Designing a minibinder for a Bacteroidota cyclophilin-like domain-containing protein

The starting design is a 93-residue, three-helix minibinder set against a cyclophilin-like domain-containing protein from Bacteroidota. All structures and binding outcomes here are computed, and none is measured.

Target sequence: MKYLITTIVMLVSLSLSMSSCGKDNEQKITSESTDNDGQTDNPTGSKMKVTIGTAVFTATFNSNAAATAFKARLPVTLNMTELNGNEKYFDLPVALPANASNPGTIHTGDLLLYGSNTLVLFYKTFSTSYSYTRIARVDNPAGLVAALGSGNATVKFELQ

Starting design: DDDEEEIREEFRELIETLQRIRREMEEAREAGDEKARKGARRKFRYQLRKFQQFIQIHAGSGVISAEYMIALYEHFQRAYDDDEALAAREAAQ

Predicted complex (target, then binder):
Amino acid sequence: MKYLITTIVMLVSLSLSMSSCGKDNEQKITSESTDNDGQTDNPTGSKMKVTIGTAVFTATFNSNAAATAFKARLPVTLNMTELNGNEKYFDLPVALPANASNPGTIHTGDLLLYGSNTLVLFYKTFSTSYSYTRIARVDNPAGLVAALGSGNATVKFELQ
Amino acid sequence: DDDEEEIREEFRELIETLQRIRREMEEAREAGDEKARKGARRKFRYQLRKFQQFIQIHAGSGVISAEYMIALYEHFQRAYDDDEALAAREAAQ
């Protein structure tokens, strides 16, 4: 029994490694010409502006390597894919330096990284068994669900 | 207890999501909508990674049979692989 369970778990892990081939990249990254504010010296409590259509939100970055690396890539506009009625995600073309842990509870407005390259914006609060790297959190998520809508969403992230 | 029920609920949501995306993938293939099919395949692969992690976390808990979870994972992995083979055949006709 123990050997069978251990062997099966290892086989499942190996199968997933092989399934990482094939890039179906239907998601688009749109680079926008904006003022270069990456040189602004505002390190502590750095804020991110999150724009979805006409709605604008402020988010606060976490203090970690992944958040710093994502911050350095702003501004970006991402066509994020709807999943599960609780998240929009985007597979980043360049990985971030992940340091994943289980957050216990995901909160509406959490911007998290799954694995090393899947950026996830959550719009419900719920318990999770999964591990994520924290990137940022929307400060006041009132109106976020309505702005994101029921389908895919275009989300602009820029340093504030 | 409450912890066991949370594990079962998360499992149920995983499986329901995989089943829904599988249908989306199949419908897109049958409609010849390659963009929609590839989009569904990316969602399916993402959920399979979560299911793999779920098994790694909970296989020893006894709340859900590890053997049952692994067999179900292999079933969904096979559906993912079969979709690519079926799409290739349909494109060749």

Binder helix 2 supplies most of the interface, lying across target L83, E87, Y89, Y114 and Y130. Helix 1 reaches the target loops at N84 and S129, while helix 3 meets the target's N-terminal stretch. Each mutant is made from the running best, initially the starting design, and all mutations are in the binder.

1. Problem: Sort the L14W, Q77Y mutant by its prediction: stronger binder, weaker binder, or no change. Solution: Much weaker binder, so it is set aside. L14 in helix 1 only grazes target Y130, and Q77 in helix 3 only grazes target L16. With both replaced, the model cannot place the binder reliably. The large rings may crowd the fold or the interface, but neither can be singled out.

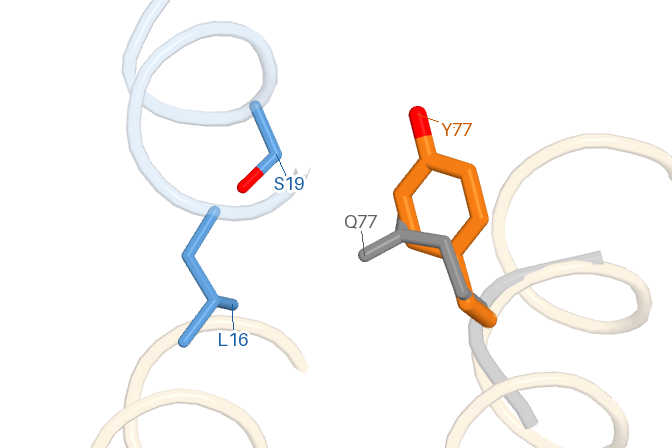
Q77Y is overlaid on the earlier design's pose near target L16 and S19, with the old side chain gray, the new one orange and target residues blue. Dashes in these pictures mark polar contacts in a single prediction; the text goes by what most predictions agree on, which may be fewer bonds.

2. Problem: Is the Q53E, I70V pair predicted to be harmful or helpful? Solution: Very helpful, apparently, and this mutant becomes the running best. In helix 2, E53 keeps the glutamine's hydrogen bond to target Y114 and contact with Y130, and adds a hydrogen bond to the S131 backbone. A carboxylate is well suited to accepting such bonds. In helix 3, V70 touches target V12 as well as I8. Binder R20 loses its bond to target N84. This mutant alone cannot divide the credit.

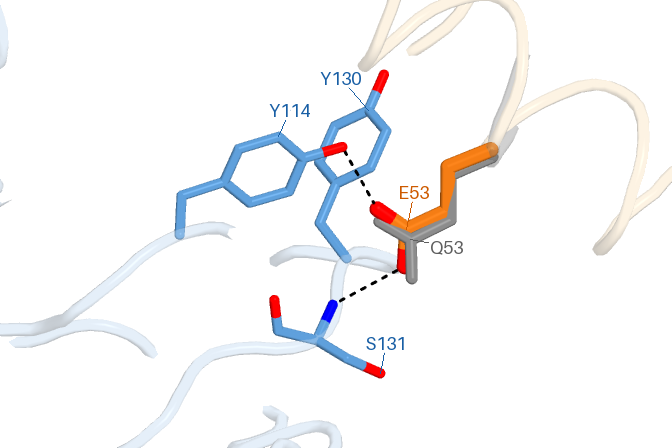
Q53E is shown with target Y114, Y130 and S131.

3. Problem: Is E53A expected to bind better than, worse than, or the same as the running best? Solution: Worse, so E53 stays. Alanine still touches target Y130 but cannot hydrogen-bond to Y114 or S131. Binder R49 also loses its backbone bond to target Y114, although binder K50 gains one to target Y130. The glutamate's polar tip seems to matter.

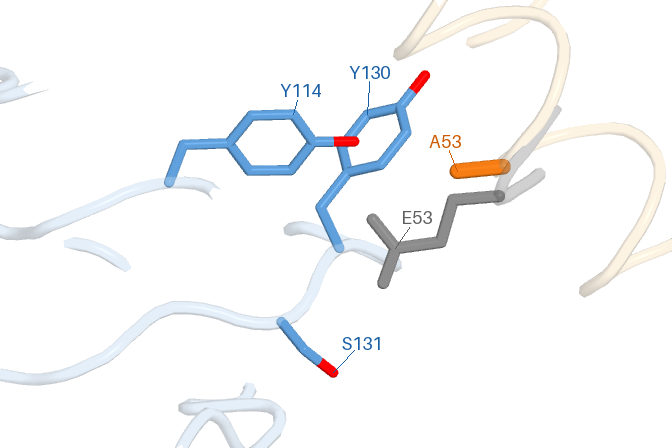
E53A is shown with target Y114, Y130 and S131.

4. Problem: What is the predicted net effect on binding of E10T with A66D? Solution: A net loss, and neither is kept. E10 in helix 1 hydrogen-bonds to both the side chain and backbone of target S129, whereas the shorter threonine merely brushes Y130. Binder H58 loses its bond to target S129 too. In helix 3, D66 retains alanine's contact with target I5 but puts a charge beside a hydrophobic residue. Either mutation could contribute.

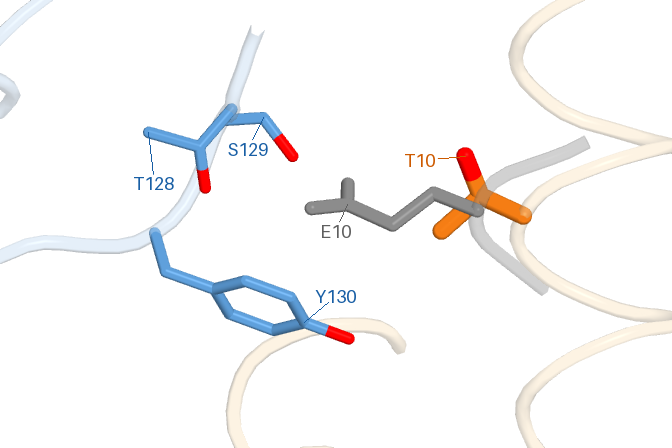
E10T is shown with target T128, S129 and Y130.

5. Problem: Does the prediction class K50L with E53W as a stronger binder, a weaker binder, or no change? Solution: A much weaker binder, and it is dropped. K50 in helix 2 forms a salt bridge with target E87, hydrogen-bonds to Y132 and lies against Y114 and Y130. E53 bonds to target Y114 and S131. The mutant has no dependable docked position, plausibly because two hydrophobic replacements cannot reproduce this polar network.

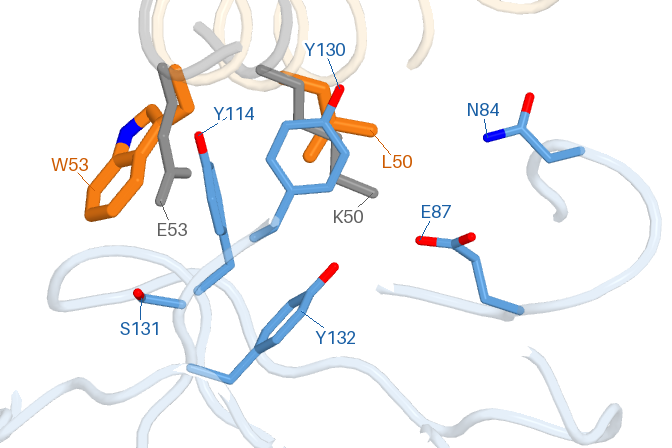
K50L and E53W are shown with target N84, E87, Y114, Y130, S131 and Y132.

6. Problem: Is A66I harmful or helpful in the model? Solution: Harmful, apparently, so A66 remains. Isoleucine touches target I5 just as alanine does, gaining no new partner. Elsewhere, binder E10 loses its backbone bond and packing with target S129 and gains a bond to Y130. The extra bulk may disturb how the binder sits.

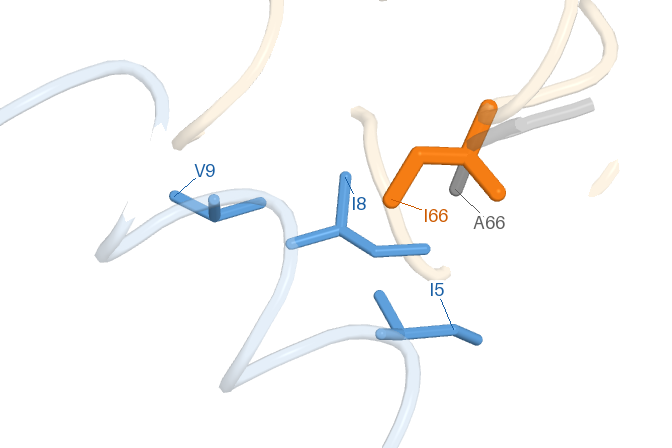
A66I is shown with target I5, I8 and V9.

7. Problem: For predicted binding, is L48F better, worse, or the same as the running best? Solution: Worse, and L48 is retained. The leucine in helix 2 skims target L16, while phenylalanine finds no lasting partner. The binder moves, and its E10, R42 and Q47 lose packing against target S129, N25 and L83, respectively. The ring may be hard to accommodate here.

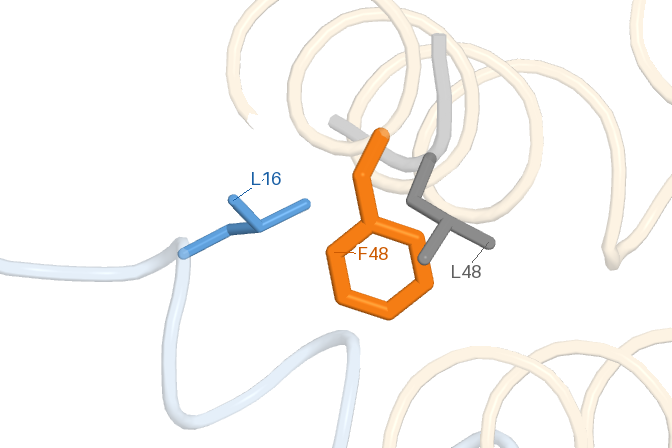
L48F is shown with target L16.

8. Problem: What net effect on binding is computed for E10D? Solution: A large net loss, so E10 stays. Aspartate has the same charge but is one methylene shorter, and it loses the glutamate's hold on target S129 and Y130. Binder T17 and H58 also lose their bonds to target N84 and S129, respectively. Charge without reach appears insufficient.

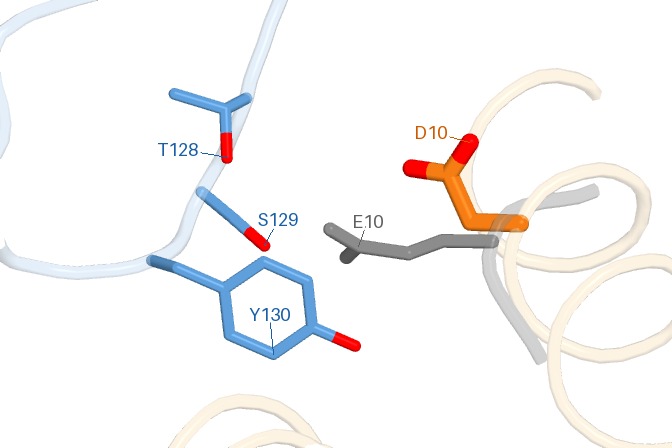
E10D is shown with target T128, S129 and Y130.

9. Problem: In which predicted bin does R49Y belong: stronger binder, weaker binder, or no change? Solution: Weaker binder, by a wide margin, and it is discarded. Like arginine, tyrosine at this helix 2 position touches target L16 and Y114 and bonds to Y114 through its own backbone. Binder E53 gains a bond to target S131, while binder E10 loses packing against target S129. These small changes do not explain so large a drop.

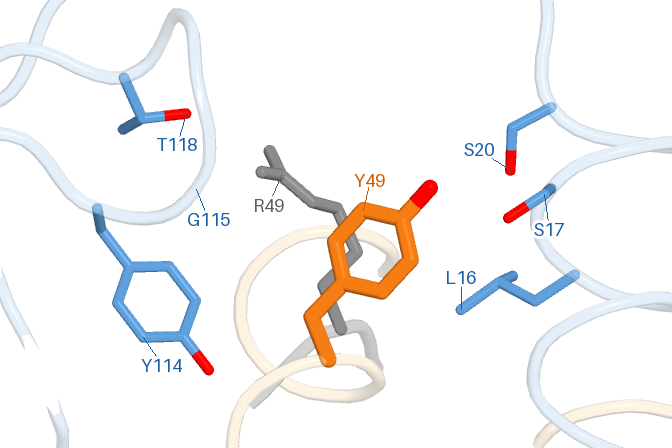
R49Y is shown with target L16, S17, S20, Y114, G115 and T118.

10. Problem: Is K43R with E53Q expected to be harmful or helpful? Solution: Very harmful, apparently, and neither is adopted. K43 in helix 2 rests against target T81, L83 and Y89, and E53 bonds to target Y114 and S131. The mutant cannot be docked with any certainty. Q53 restores the starting residue, presumably giving up the S131 bond, and arginine's broader tip may fit poorly. Their separate effects are unknown.

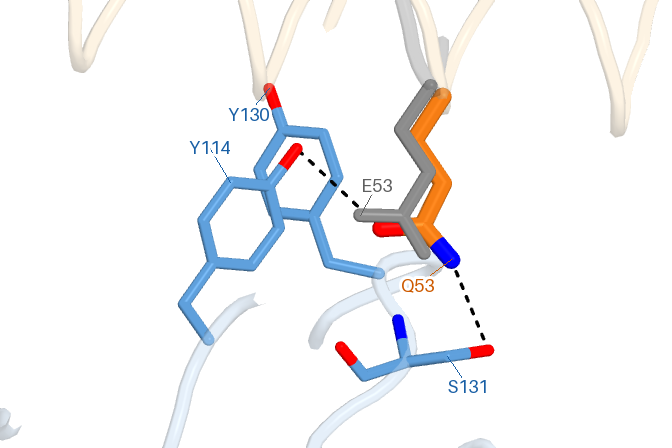
E53Q is shown with target Y114, Y130 and S131.

11. Problem: Is R22V modelled as a better binder than the running best, a worse one, or the same? Solution: Better, and it becomes the running best. Neither residue at this helix 1 position keeps contact with the target. Binder K43 gains a backbone bond to target Y89, while binder R42 loses contact with target N25, and binder Q52 and Q56 lose interactions with target S13. The benefit is presumably indirect, and the contacts do not account for it.

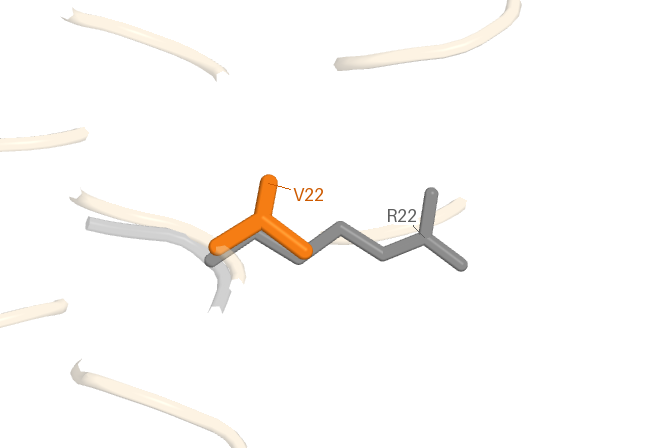
R22V is shown with no target residue close enough to draw.

12. Problem: What is the expected net effect on binding of V70I with Y73F? Solution: Essentially no net effect, so the running best stands. In helix 3, I70 keeps target I8 but loses V12, while F73 keeps target V12 and adds L16. These hydrophobic exchanges may cancel. That I70 can return without evident cost hints that Q53E drove the gain in mutant 2.

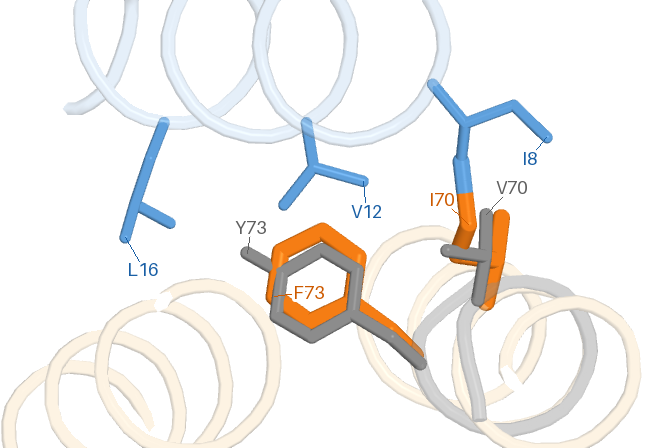
V70I and Y73F are shown with target I8, V12 and L16.

13. Problem: Sort E6F by predicted outcome: stronger binder, weaker binder, or no change. Solution: Stronger binder, and it becomes the running best. E6 in helix 1 has no consistent target partner, but phenylalanine settles against target S127 and T128 as the binder repositions. The ring probably helps by covering more of the loop that binder E10 already holds.

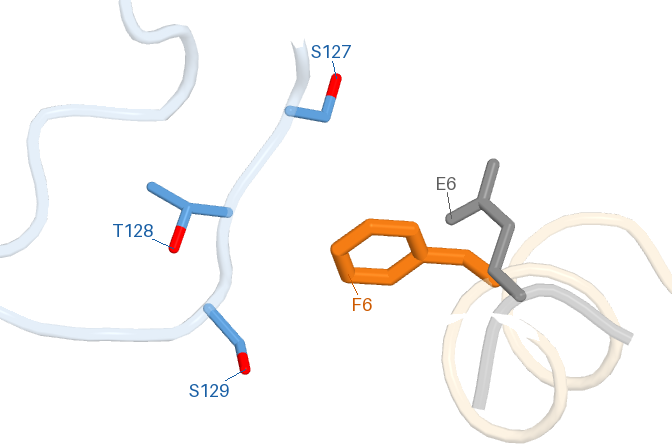
E6F is shown with target S127, T128 and S129.

14. Problem: Does the model find D82K harmful or helpful? Solution: Harmful, apparently, so D82 is kept. Neither side chain at this helix 3 position engages the target. Reversing the charge might affect the binder's own helix or its overall electrostatics, but the contacts offer no explanation.

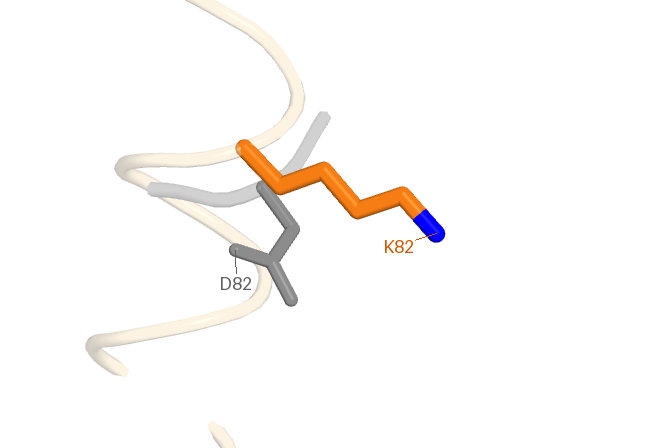
D82K is shown with no target residue close enough to draw.

15. Problem: Should Y68R be expected to bind better than, worse than, or the same as the running best? Solution: About the same, and it is not carried forward. Both tyrosine and arginine at this helix 3 position lack a stable target contact, which fits the neutral result.

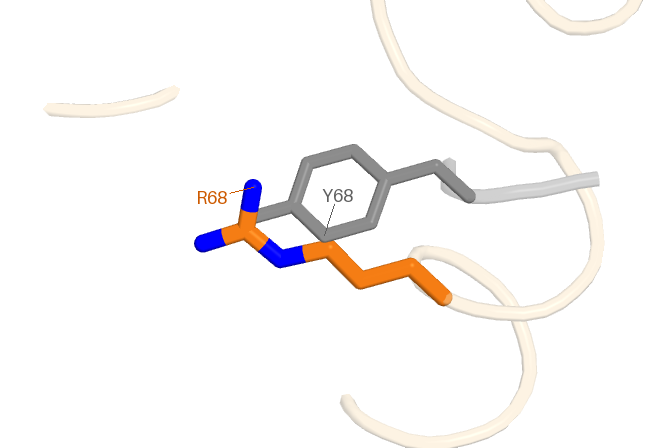
Y68R is shown with no target residue close enough to draw.

16. Problem: What net effect on binding does the model give E10Y? Solution: A large net loss, and E10 remains. Tyrosine touches target Y130 but forfeits the hydrogen bonds to S129. The binder shifts, and a new backbone bond from its K50 to target Y130 does not compensate. Together with threonine and aspartate, this suggests that the site needs both glutamate's length and its carboxylate.

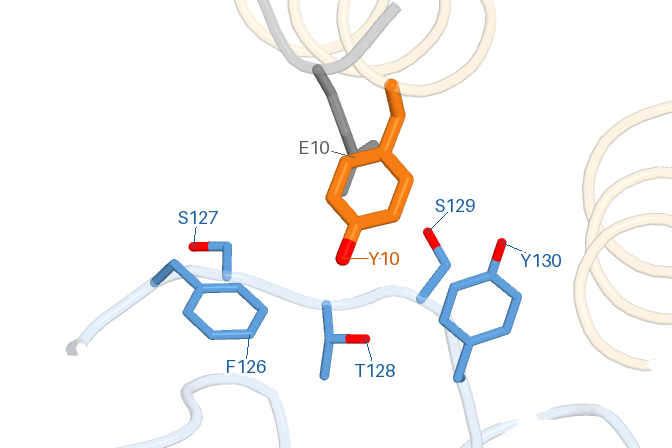
E10Y is shown with target F126, S127, T128, S129 and Y130.

The best design overall is mutant 13, which carries E6F, R22V, Q53E and I70V. It is predicted to bind far better than the start, and its interface is modelled with confidence.

Final design: DDDEEFIREEFRELIETLQRIVREMEEAREAGDEKARKGARRKFRYQLRKFQEFIQIHAGSGVISAEYMVALYEHFQRAYDDDEALAAREAAQ

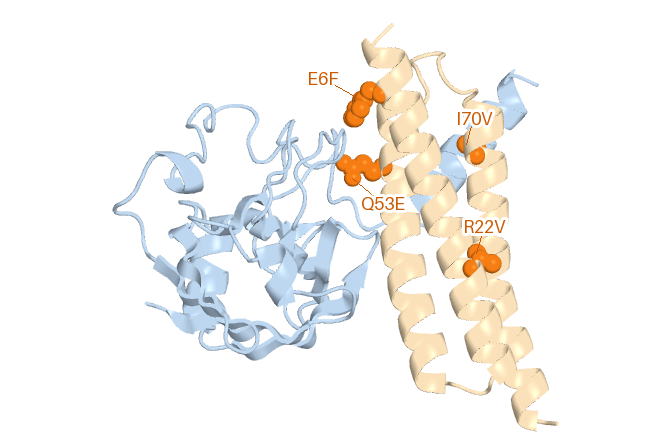
The final complex shows the target in pale blue, the binder in pale orange and the side chains that differ from the start as orange spheres.

The predictions favor a binder that grips the target's S127 to Y132 loop and nearby Y114. That calls for glutamate at binder position 10 to bond with target S129, glutamate at 53 to bond with target Y114 and the S131 backbone, and a ring such as phenylalanine at 6 to cover target S127 and T128. Binder F54, I57 and H58 add contacts along the same loop.

They also favor retaining the long, basic side chains of helix 2: K43 against target T81, L83 and Y89, R49 by target Y114 and T118, and K50 among target Y114, Y130 and Y132. The evidence for the lysines comes only from double mutants. Binder Y46, spanning target L83, E87, Y89, Y114 and T118, and binder T17 and R20, bonding to target N84, also support the modelled interface but are never varied.

The predictions disfavor shortening E10 or making it aromatic, removing the polar tip of E53, adding bulk at 48 or 66, and putting tyrosine at 49. Even away from the interface, they prefer valine to arginine at 22 and aspartate to lysine at 82.